Side-chain replacements in an antibody Fv directed at a FeoA family protein

The target was a bacterial FeoA family protein with the sequence: MVPLAMCKEGEKVVVKGITGGRGIRTRLEGLGIVPGTVMEVLKSGPGPVVVKINGSRVALGFGEAMKIYVEEGA

The starting Fv, numbered sequentially along its heavy (H:) and light (L:) chains, was: VH: EVQLVESGGGLVKPGGSLRLSCAASGFTFSNSGMHWVRQTPEKRLEWVATIRGKTGSSYFPDSVKGRFTISRDNAKNSLYLQMNSLRAEDTAVYYCARAKTVKTPGGLSVMDVWGQGTTVTVSS VL: DIVMTQTPLSLSVTPGQPASISCKSSQRVPEIWDYTMLNWYLQKPGQSPQLLIYYVSNRASGVPDRFSGSGSGTDFTLKISRVEAEDVGVYYCMQFRGMSYTFGGGTKVEIK

Here is the predicted structure of the unmutated complex.
Amino acid sequence: MVPLAMCKEGEKVVVKGITGGRGIRTRLEGLGIVPGTVMEVLKSGPGPVVVKINGSRVALGFGEAMKIYVEEGA
Amino acid sequence: EVQLVESGGGLVKPGGSLRLSCAASGFTFSNSGMHWVRQTPEKRLEWVATIRGKTGSSYFPDSVKGRFTISRDNAKNSLYLQMNSLRAEDTAVYYCARAKTVKTPGGLSVMDVWGQGTTVTVSS
Amino acid sequence: DIVMTQTPLSLSVTPGQPASISCKSSQRVPEIWDYTMLNWYLQKPGQSPQLLIYYVSNRASGVPDRFSGSGSGTDFTLKISRVEAEDVGVYYCMQFRGMSYTFGGGTKVEIK
Repeated sequence: MVPLAMCKEGEKVVVKGITGGRGIRTRLEGLGIVPGTVMEVLKSGPGPVVVKINGSRVALGFGEAMKIYVEEGA
Repeated sequence: EVQLVESGGGLVKPGGSLRLSCAASGFTFSNSGMHWVRQTPEKRLEWVATIRGKTGSSYFPDSVKGRFTISRDNAKNSLYLQMNSLRAEDTAVYYCARAKTVKTPGGLSVMDVWGQGTTVTVSS
Repeated sequence: DIVMTQTPLSLSVTPGQPASISCKSSQRVPEIWDYTMLNWYLQKPGQSPQLLIYYVSNRASGVPDRFSGSGSGTDFTLKISRVEAEDVGVYYCMQFRGMSYTFGGGTKVEIK
């Protein structure tokens, strides 16, 4: 299990959890990022991390991507 | 039964190299992340390396980064640790450990099964 | 640098008596979702470490209910309600933070 920010480009991952307070959890949930969400890493750090979720691109700050824990997915 | 068996330990001089192996059985090796953890003569436990199951992405603490390489051969159910530029402080018993997903929302993981260890001694 | 401090360094326990081991972290132990990333391991004499408690208070498979864990933030405790001979060994706490695993220095439990 690793932070999203540490994943390589092209990896398909499954969200396992989010660390941090209610504010960041609510913001990420609003982007469709919850436990079980499948994502493809399009761009990795340093700087913004870009993922693909259900065909849409989502840009995350490096600090936000460090708070999203993932595993290798289907 | 889940088993992990380390091998390849020995005596080596400072600046030397050594390659450790970990043979895995009793589970789907390619689905699991794997770790190396070492135990110093003072009985301290220190994390040394992690490798992911599918991508083979690897992670290290600063103390060994650039000197150690972790790899896996999923067809052979084998995990490896290549140790270069060895120092006296690398003297330890080296364990491999499996990442196991536990029952939580999202399925978080822990180091649940450890091997028996292989001893590395770095001495002049 | 994260420091995990265990106290006591060792203890001798009469069989059937309780034991309590403290683990203190120099920084708040991370929470992922609602789970605190603090585990306990037991290394029996001549053996490798084995998982005892995960995420503060969850017993691993096959661990007797005389083992319990508690705590939050920086302060964590492992309790053995009635020490048995097979409980002898070194107990380690561990935290997971970012990509890193940090172990406490260990607590040796002996029978007197």

All structures and binding effects were predicted by a model, and experiments might show something different.

The first step, H:K54S, replaced a CDR-H2 lysine that lay against the target's Glu72 and hydrogen-bonded to it and to the backbone of Gly73. The variant scored level with the starting design, which remained the template, the best design so far. Serine only grazed Glu72, suggesting that the long lysine side chain contributed little.

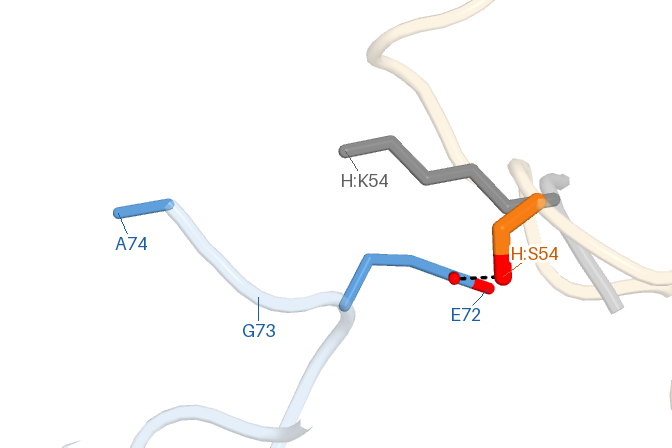
H:K54S beside Glu72, Gly73 and Ala74, with the old side chain in gray, the new one in orange and target residues in blue. Only one of the repeated predictions is pictured each time, with dashes for its possible hydrogen bonds; some don't hold up in repeat predictions, and the text doesn't count them.

The second step paired H:L108M in CDR-H3 with L:E31A in CDR-L1. The leucine rested on target Met1 and Lys16, while the glutamate brushed Ile18, Thr19 and Gly20. This pair scored below the template and was dropped. The complex could not be modelled reliably, so contacts offered no explanation.

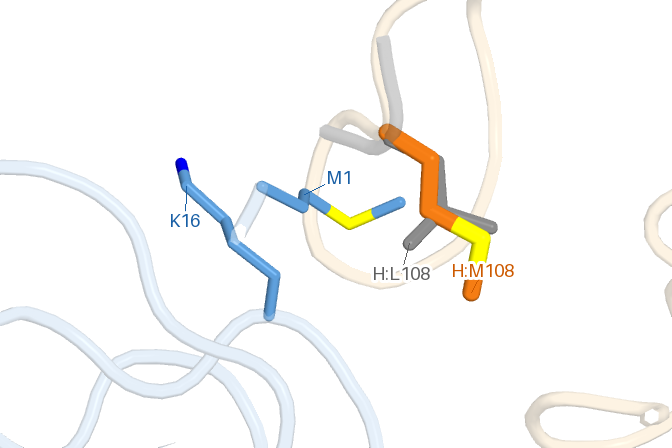
H:L108M with target Met1 and Lys16.

Next, L:D34N neutralized a CDR-L1 aspartate that formed a salt bridge with Arg25, on a target helix. The result fell below the template and was discarded. No dependable structure emerged, but since asparagine has nearly the shape of aspartate, uncompensated loss of the charge pair was a plausible cause.

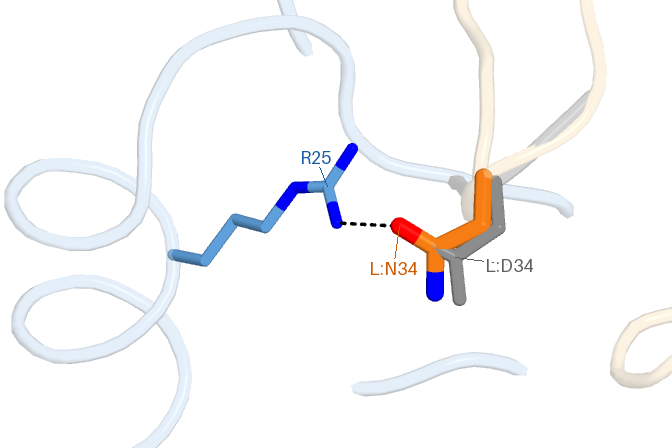
L:D34N with target Arg25.

The fourth step combined L:D34W, at the same partner of Arg25, with H:G53Y, at a CDR-H2 glycine whose backbone hydrogen-bonded to target Glu72. It scored about even with the template, which was retained. The tryptophan found no stable contact, whereas the tyrosine lay against Glu72 and added a hydrogen bond to its backbone. A gain in the heavy chain may have offset the lost salt bridge.

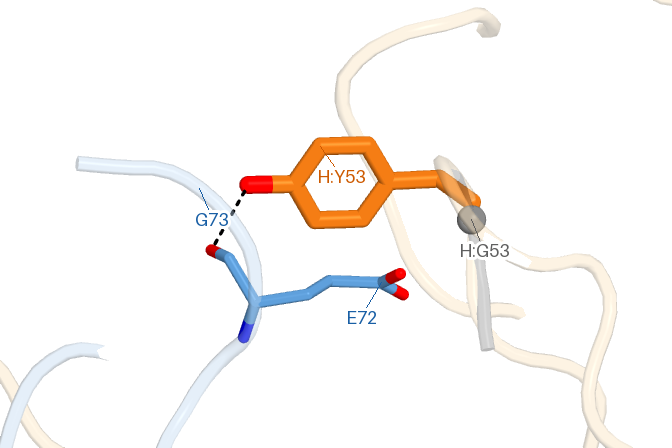
H:G53Y with target Glu72 and Gly73.

L:W33L replaced a CDR-L1 tryptophan that rested on target Pro35 and used its backbone to hydrogen-bond with Ile18 and Arg25. Leucine scored below the template and was not kept. Its placement was uncertain, but the broad indole ring may have been needed to seat this loop.

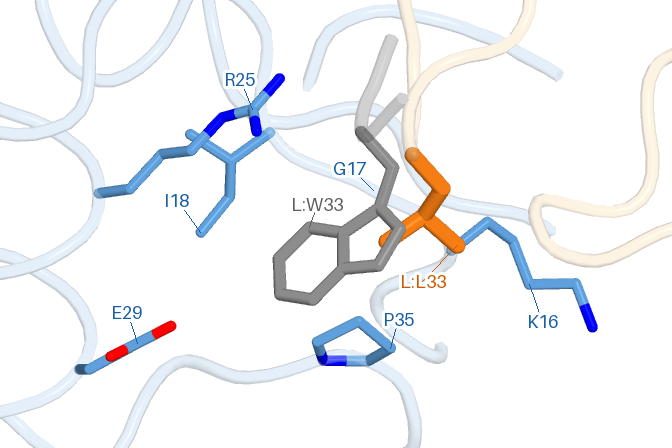
L:W33L with target Lys16, Gly17, Ile18, Arg25, Glu29 and Pro35.

In the sixth step, H:G53K alone altered the glycine whose backbone bonded to target Glu72. The variant scored above the template and took its place. Lysine preserved that bond and laid its side chain against Glu72, so added contact and a positive charge near an acidic stretch probably both helped.

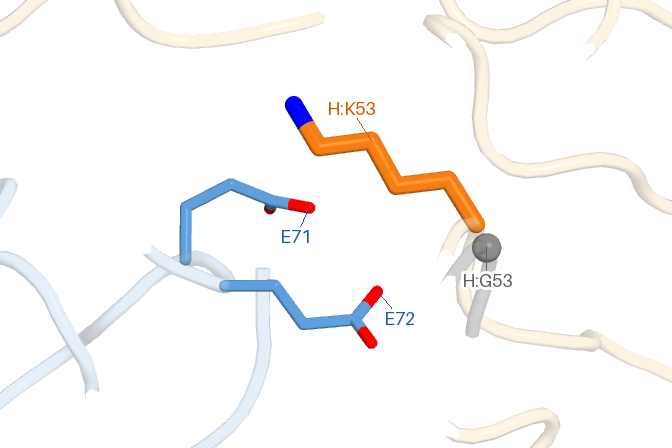
H:G53K with target Glu71 and Glu72.

H:K54R then exchanged the neighbouring lysine, which touched target Glu72 and bonded to it through the backbone. There was no appreciable change, and the template stood. Arginine retained only the backbone bond. As with serine, the main chain seemed to matter more here than the side chain.

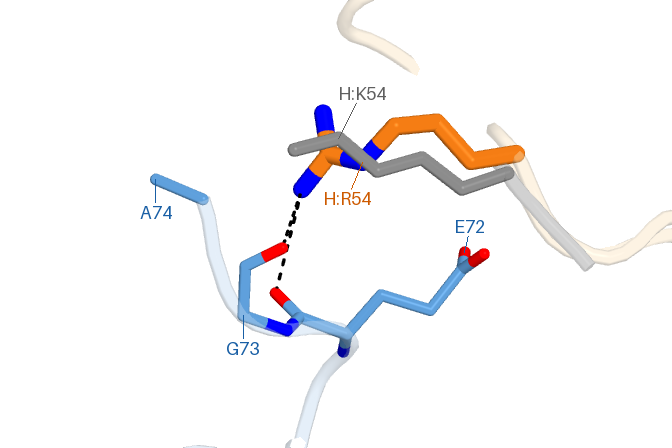
H:K54R with target Glu72, Gly73 and Ala74.

The eighth step, L:R97H, concerned a CDR-L3 arginine in marginal contact with target Tyr69. Histidine scored above the template and was carried forward. Its own contact was equally marginal, although L:Trp33 now reached target Val34. The local contacts did not explain the gain, which may have been indirect.

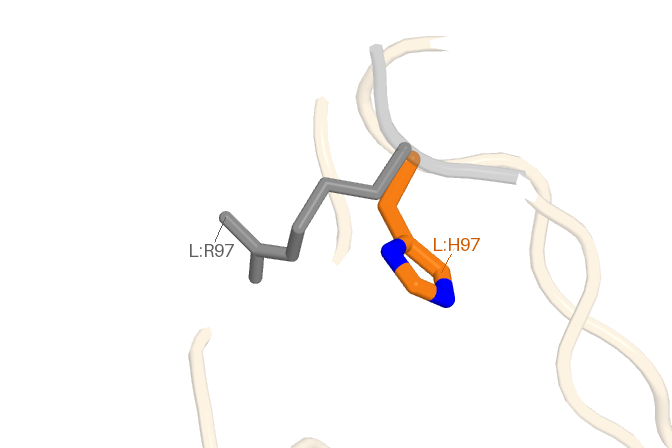
L:R97H, with no target residue near enough to be drawn.

H:S57R and H:Y59F were made together in CDR-H2, where the serine grazed target Lys8 and the tyrosine lay on Val2. The pair scored far below the template and was rejected. Phenylalanine still touched Val2. Arginine bonded to the Met6 backbone and formed a salt bridge with Glu11, but also pressed against the positively charged Lys8, while H:Arg52 and H:Thr55 lost packing contacts. Repulsion and crowding were plausible causes, though loss of the tyrosine hydroxyl could not be excluded.

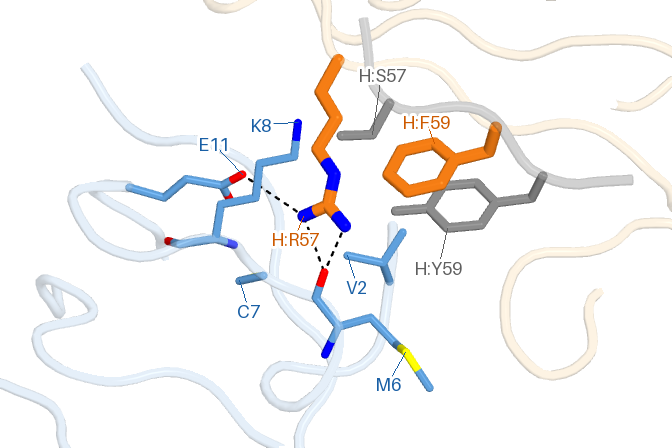
H:S57R and H:Y59F with target Val2, Met6, Cys7, Lys8 and Glu11.

The tenth step joined H:Y59H, at the tyrosine on target Val2, with L:F96Q, at a CDR-L3 phenylalanine lying against Met1 and Tyr69. Scoring far below the template, the variant was set aside. No reliable arrangement of the complex was found. Both replacements put more polar groups at hydrophobic contacts, and either could have been responsible.

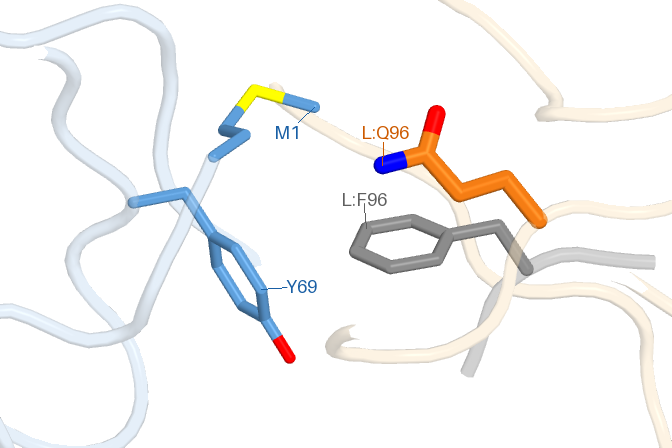
L:F96Q with target Met1 and Tyr69.

H:K53G was then combined with H:T55S. Both original residues hydrogen-bonded to target Glu72; the lysine also leaned on it, and the threonine on Glu11. This combination came in below the template and was not adopted. Serine hydrogen-bonded to both glutamates, but glycine gave up the packing on Glu72, and H:Arg52 lost its salt bridge there. Given the sixth step, removal of the lysine was the likelier cause.

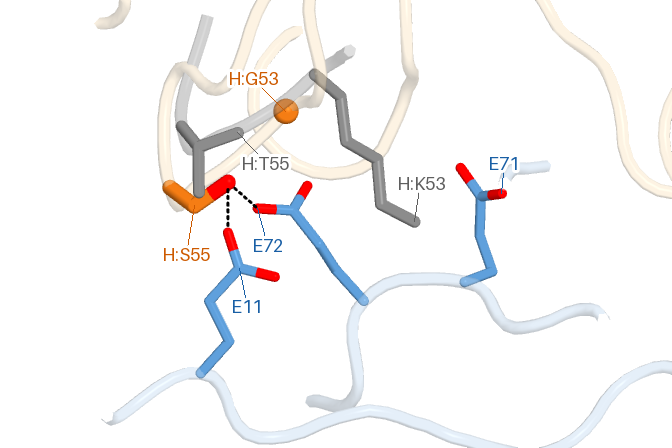
H:T55S and H:K53G with target Glu11, Glu71 and Glu72.

The twelfth step introduced H:R52F and L:W33F. The arginine touched target Val2 and formed salt bridges with Glu11 and Glu72, while the tryptophan spanned Gly17, Ile18, Arg25, Glu29, Val34 and Pro35. The design scored far below the template, which stayed in place. H:Phe52 lay against Met1, Val2, Glu71 and Glu72 but could not pair charges, and L:Phe33 kept only Gly17 and Pro35, losing the backbone bond to Ile18. Either loss may have contributed.

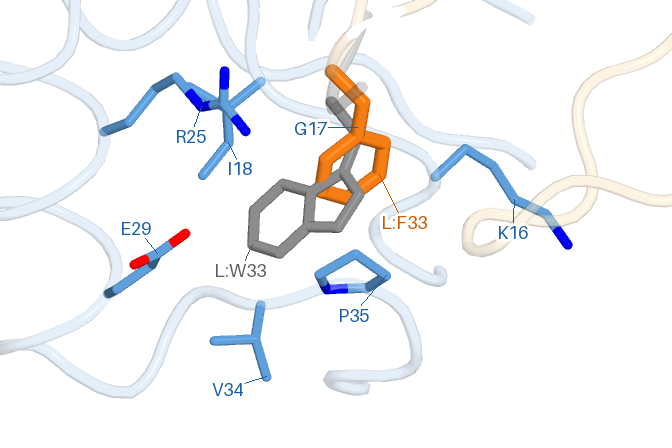
L:W33F with target Lys16, Gly17, Ile18, Arg25, Glu29, Val34 and Pro35.

In CDR-H3, H:P105R and H:S109Y replaced a proline resting on target Pro35 and a serine that scarcely reached Met1. Together they scored above the template, and both were kept. Arginine maintained the Pro35 contact and added a salt bridge with Glu29. Tyrosine lay against Met1, Lys16 and Glu71 and hydrogen-bonded to that glutamate. The enlarged interface probably explained the gain, although the two contributions were not separated.

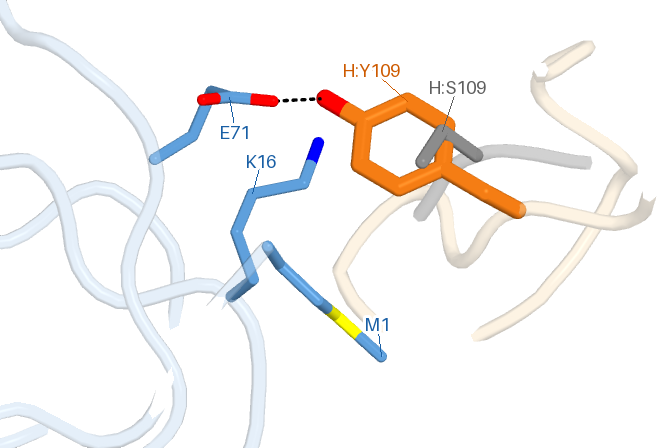
H:S109Y with target Met1, Lys16 and Glu71.

The fourteenth step coupled H:T55S, at the threonine touching and hydrogen-bonding to target Glu72, with L:P30L, at a CDR-L1 proline that had no persistent target contact. The variant scored above the template and succeeded it. This time serine made no lasting contact, while leucine settled against Thr19 and Tyr69. New hydrophobic contact may have outweighed the lost bonds, but neither replacement was tested alone.

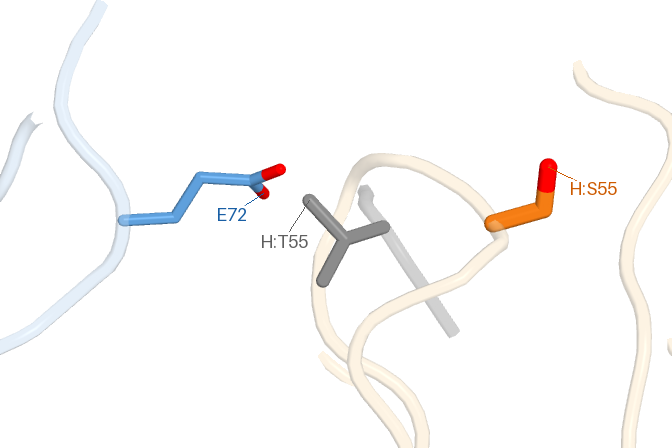
H:T55S with target Glu72.

H:R105G and L:G98L altered the arginine on target Pro35 and a CDR-L3 glycine whose backbone bonded to Tyr69. The outcome lay far below the template, and neither was retained. H:Gly105 no longer held Pro35, and L:Leu98 touched Met66 but lost the Tyr69 bond. Contacts with target Lys16 also disappeared from both chains, suggesting that one or both replacements had shifted the loops.

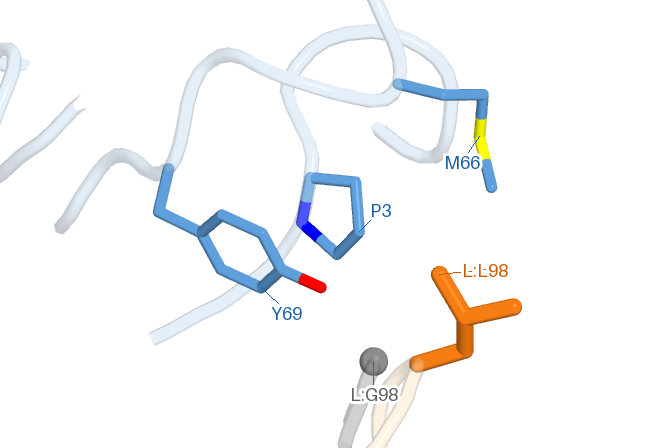
L:G98L with target Pro3, Met66 and Tyr69.

The sixteenth step applied H:K53R and L:H97M to the lysine bonded to target Glu72 and the histidine skirting Tyr69. The pair scored on a par with the template and did not displace it. Arginine added contact with Glu71 and a bond to the Glu72 backbone, while methionine remained peripheral. Both positions appeared to tolerate some variation.

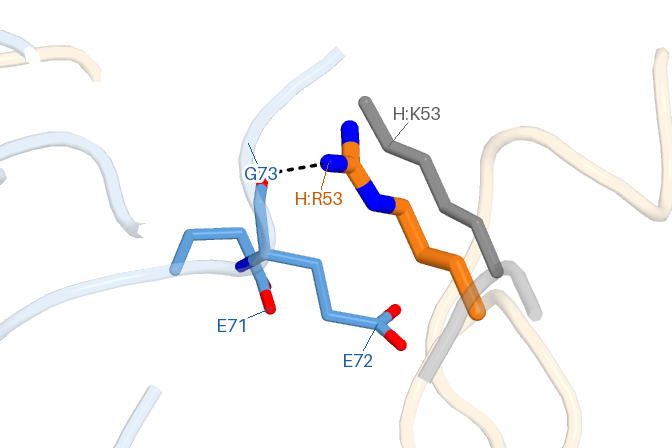
H:K53R with target Glu71, Glu72 and Gly73.

The best design was therefore that of the fourteenth step, carrying H:G53K, H:T55S, H:P105R, H:S109Y, L:P30L and L:R97H. It scored far above the starting Fv, and its interface was predicted with confidence. Its sequence was: VH: EVQLVESGGGLVKPGGSLRLSCAASGFTFSNSGMHWVRQTPEKRLEWVATIRKKSGSSYFPDSVKGRFTISRDNAKNSLYLQMNSLRAEDTAVYYCARAKTVKTRGGLYVMDVWGQGTTVTVSS VL: DIVMTQTPLSLSVTPGQPASISCKSSQRVLEIWDYTMLNWYLQKPGQSPQLLIYYVSNRASGVPDRFSGSGSGTDFTLKISRVEAEDVGVYYCMQFHGMSYTFGGGTKVEIK

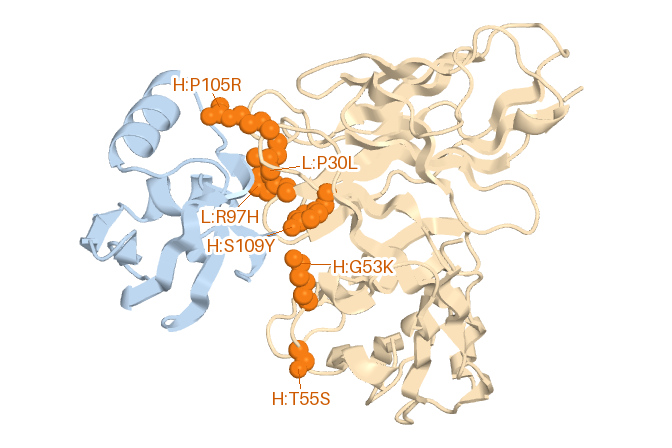
The final complex, with the target in pale blue, the binder in pale orange and side chains that differ from the start as orange spheres.

Overall, the predictions favored positive side chains facing the target's acidic Glu11, Glu71 and Glu72, supplied by H:Arg52 and H:Lys53, with more freedom at H:54. They also favored large aromatic or aliphatic groups on the rest of the site: L:Trp33 between target Ile18 and Pro35, H:Leu108, H:Tyr109 and L:Phe96 around Met1, L:Leu30 on Tyr69, and H:Tyr59 on Val2. The best design also had L:Asp34 paired with Arg25, H:Arg105 on Pro35 and L:Gly98 bonded through its backbone to Tyr69. Many of these preferences rested on paired replacements and so remained tentative. With that caveat, the predictions argued against shrinking L:Trp33, neutralizing H:Arg52 or L:Asp34 without compensation, making the aromatic contacts more polar, placing a positive charge beside target Lys8, and adding bulk at L:98 while removing the side chain at H:105.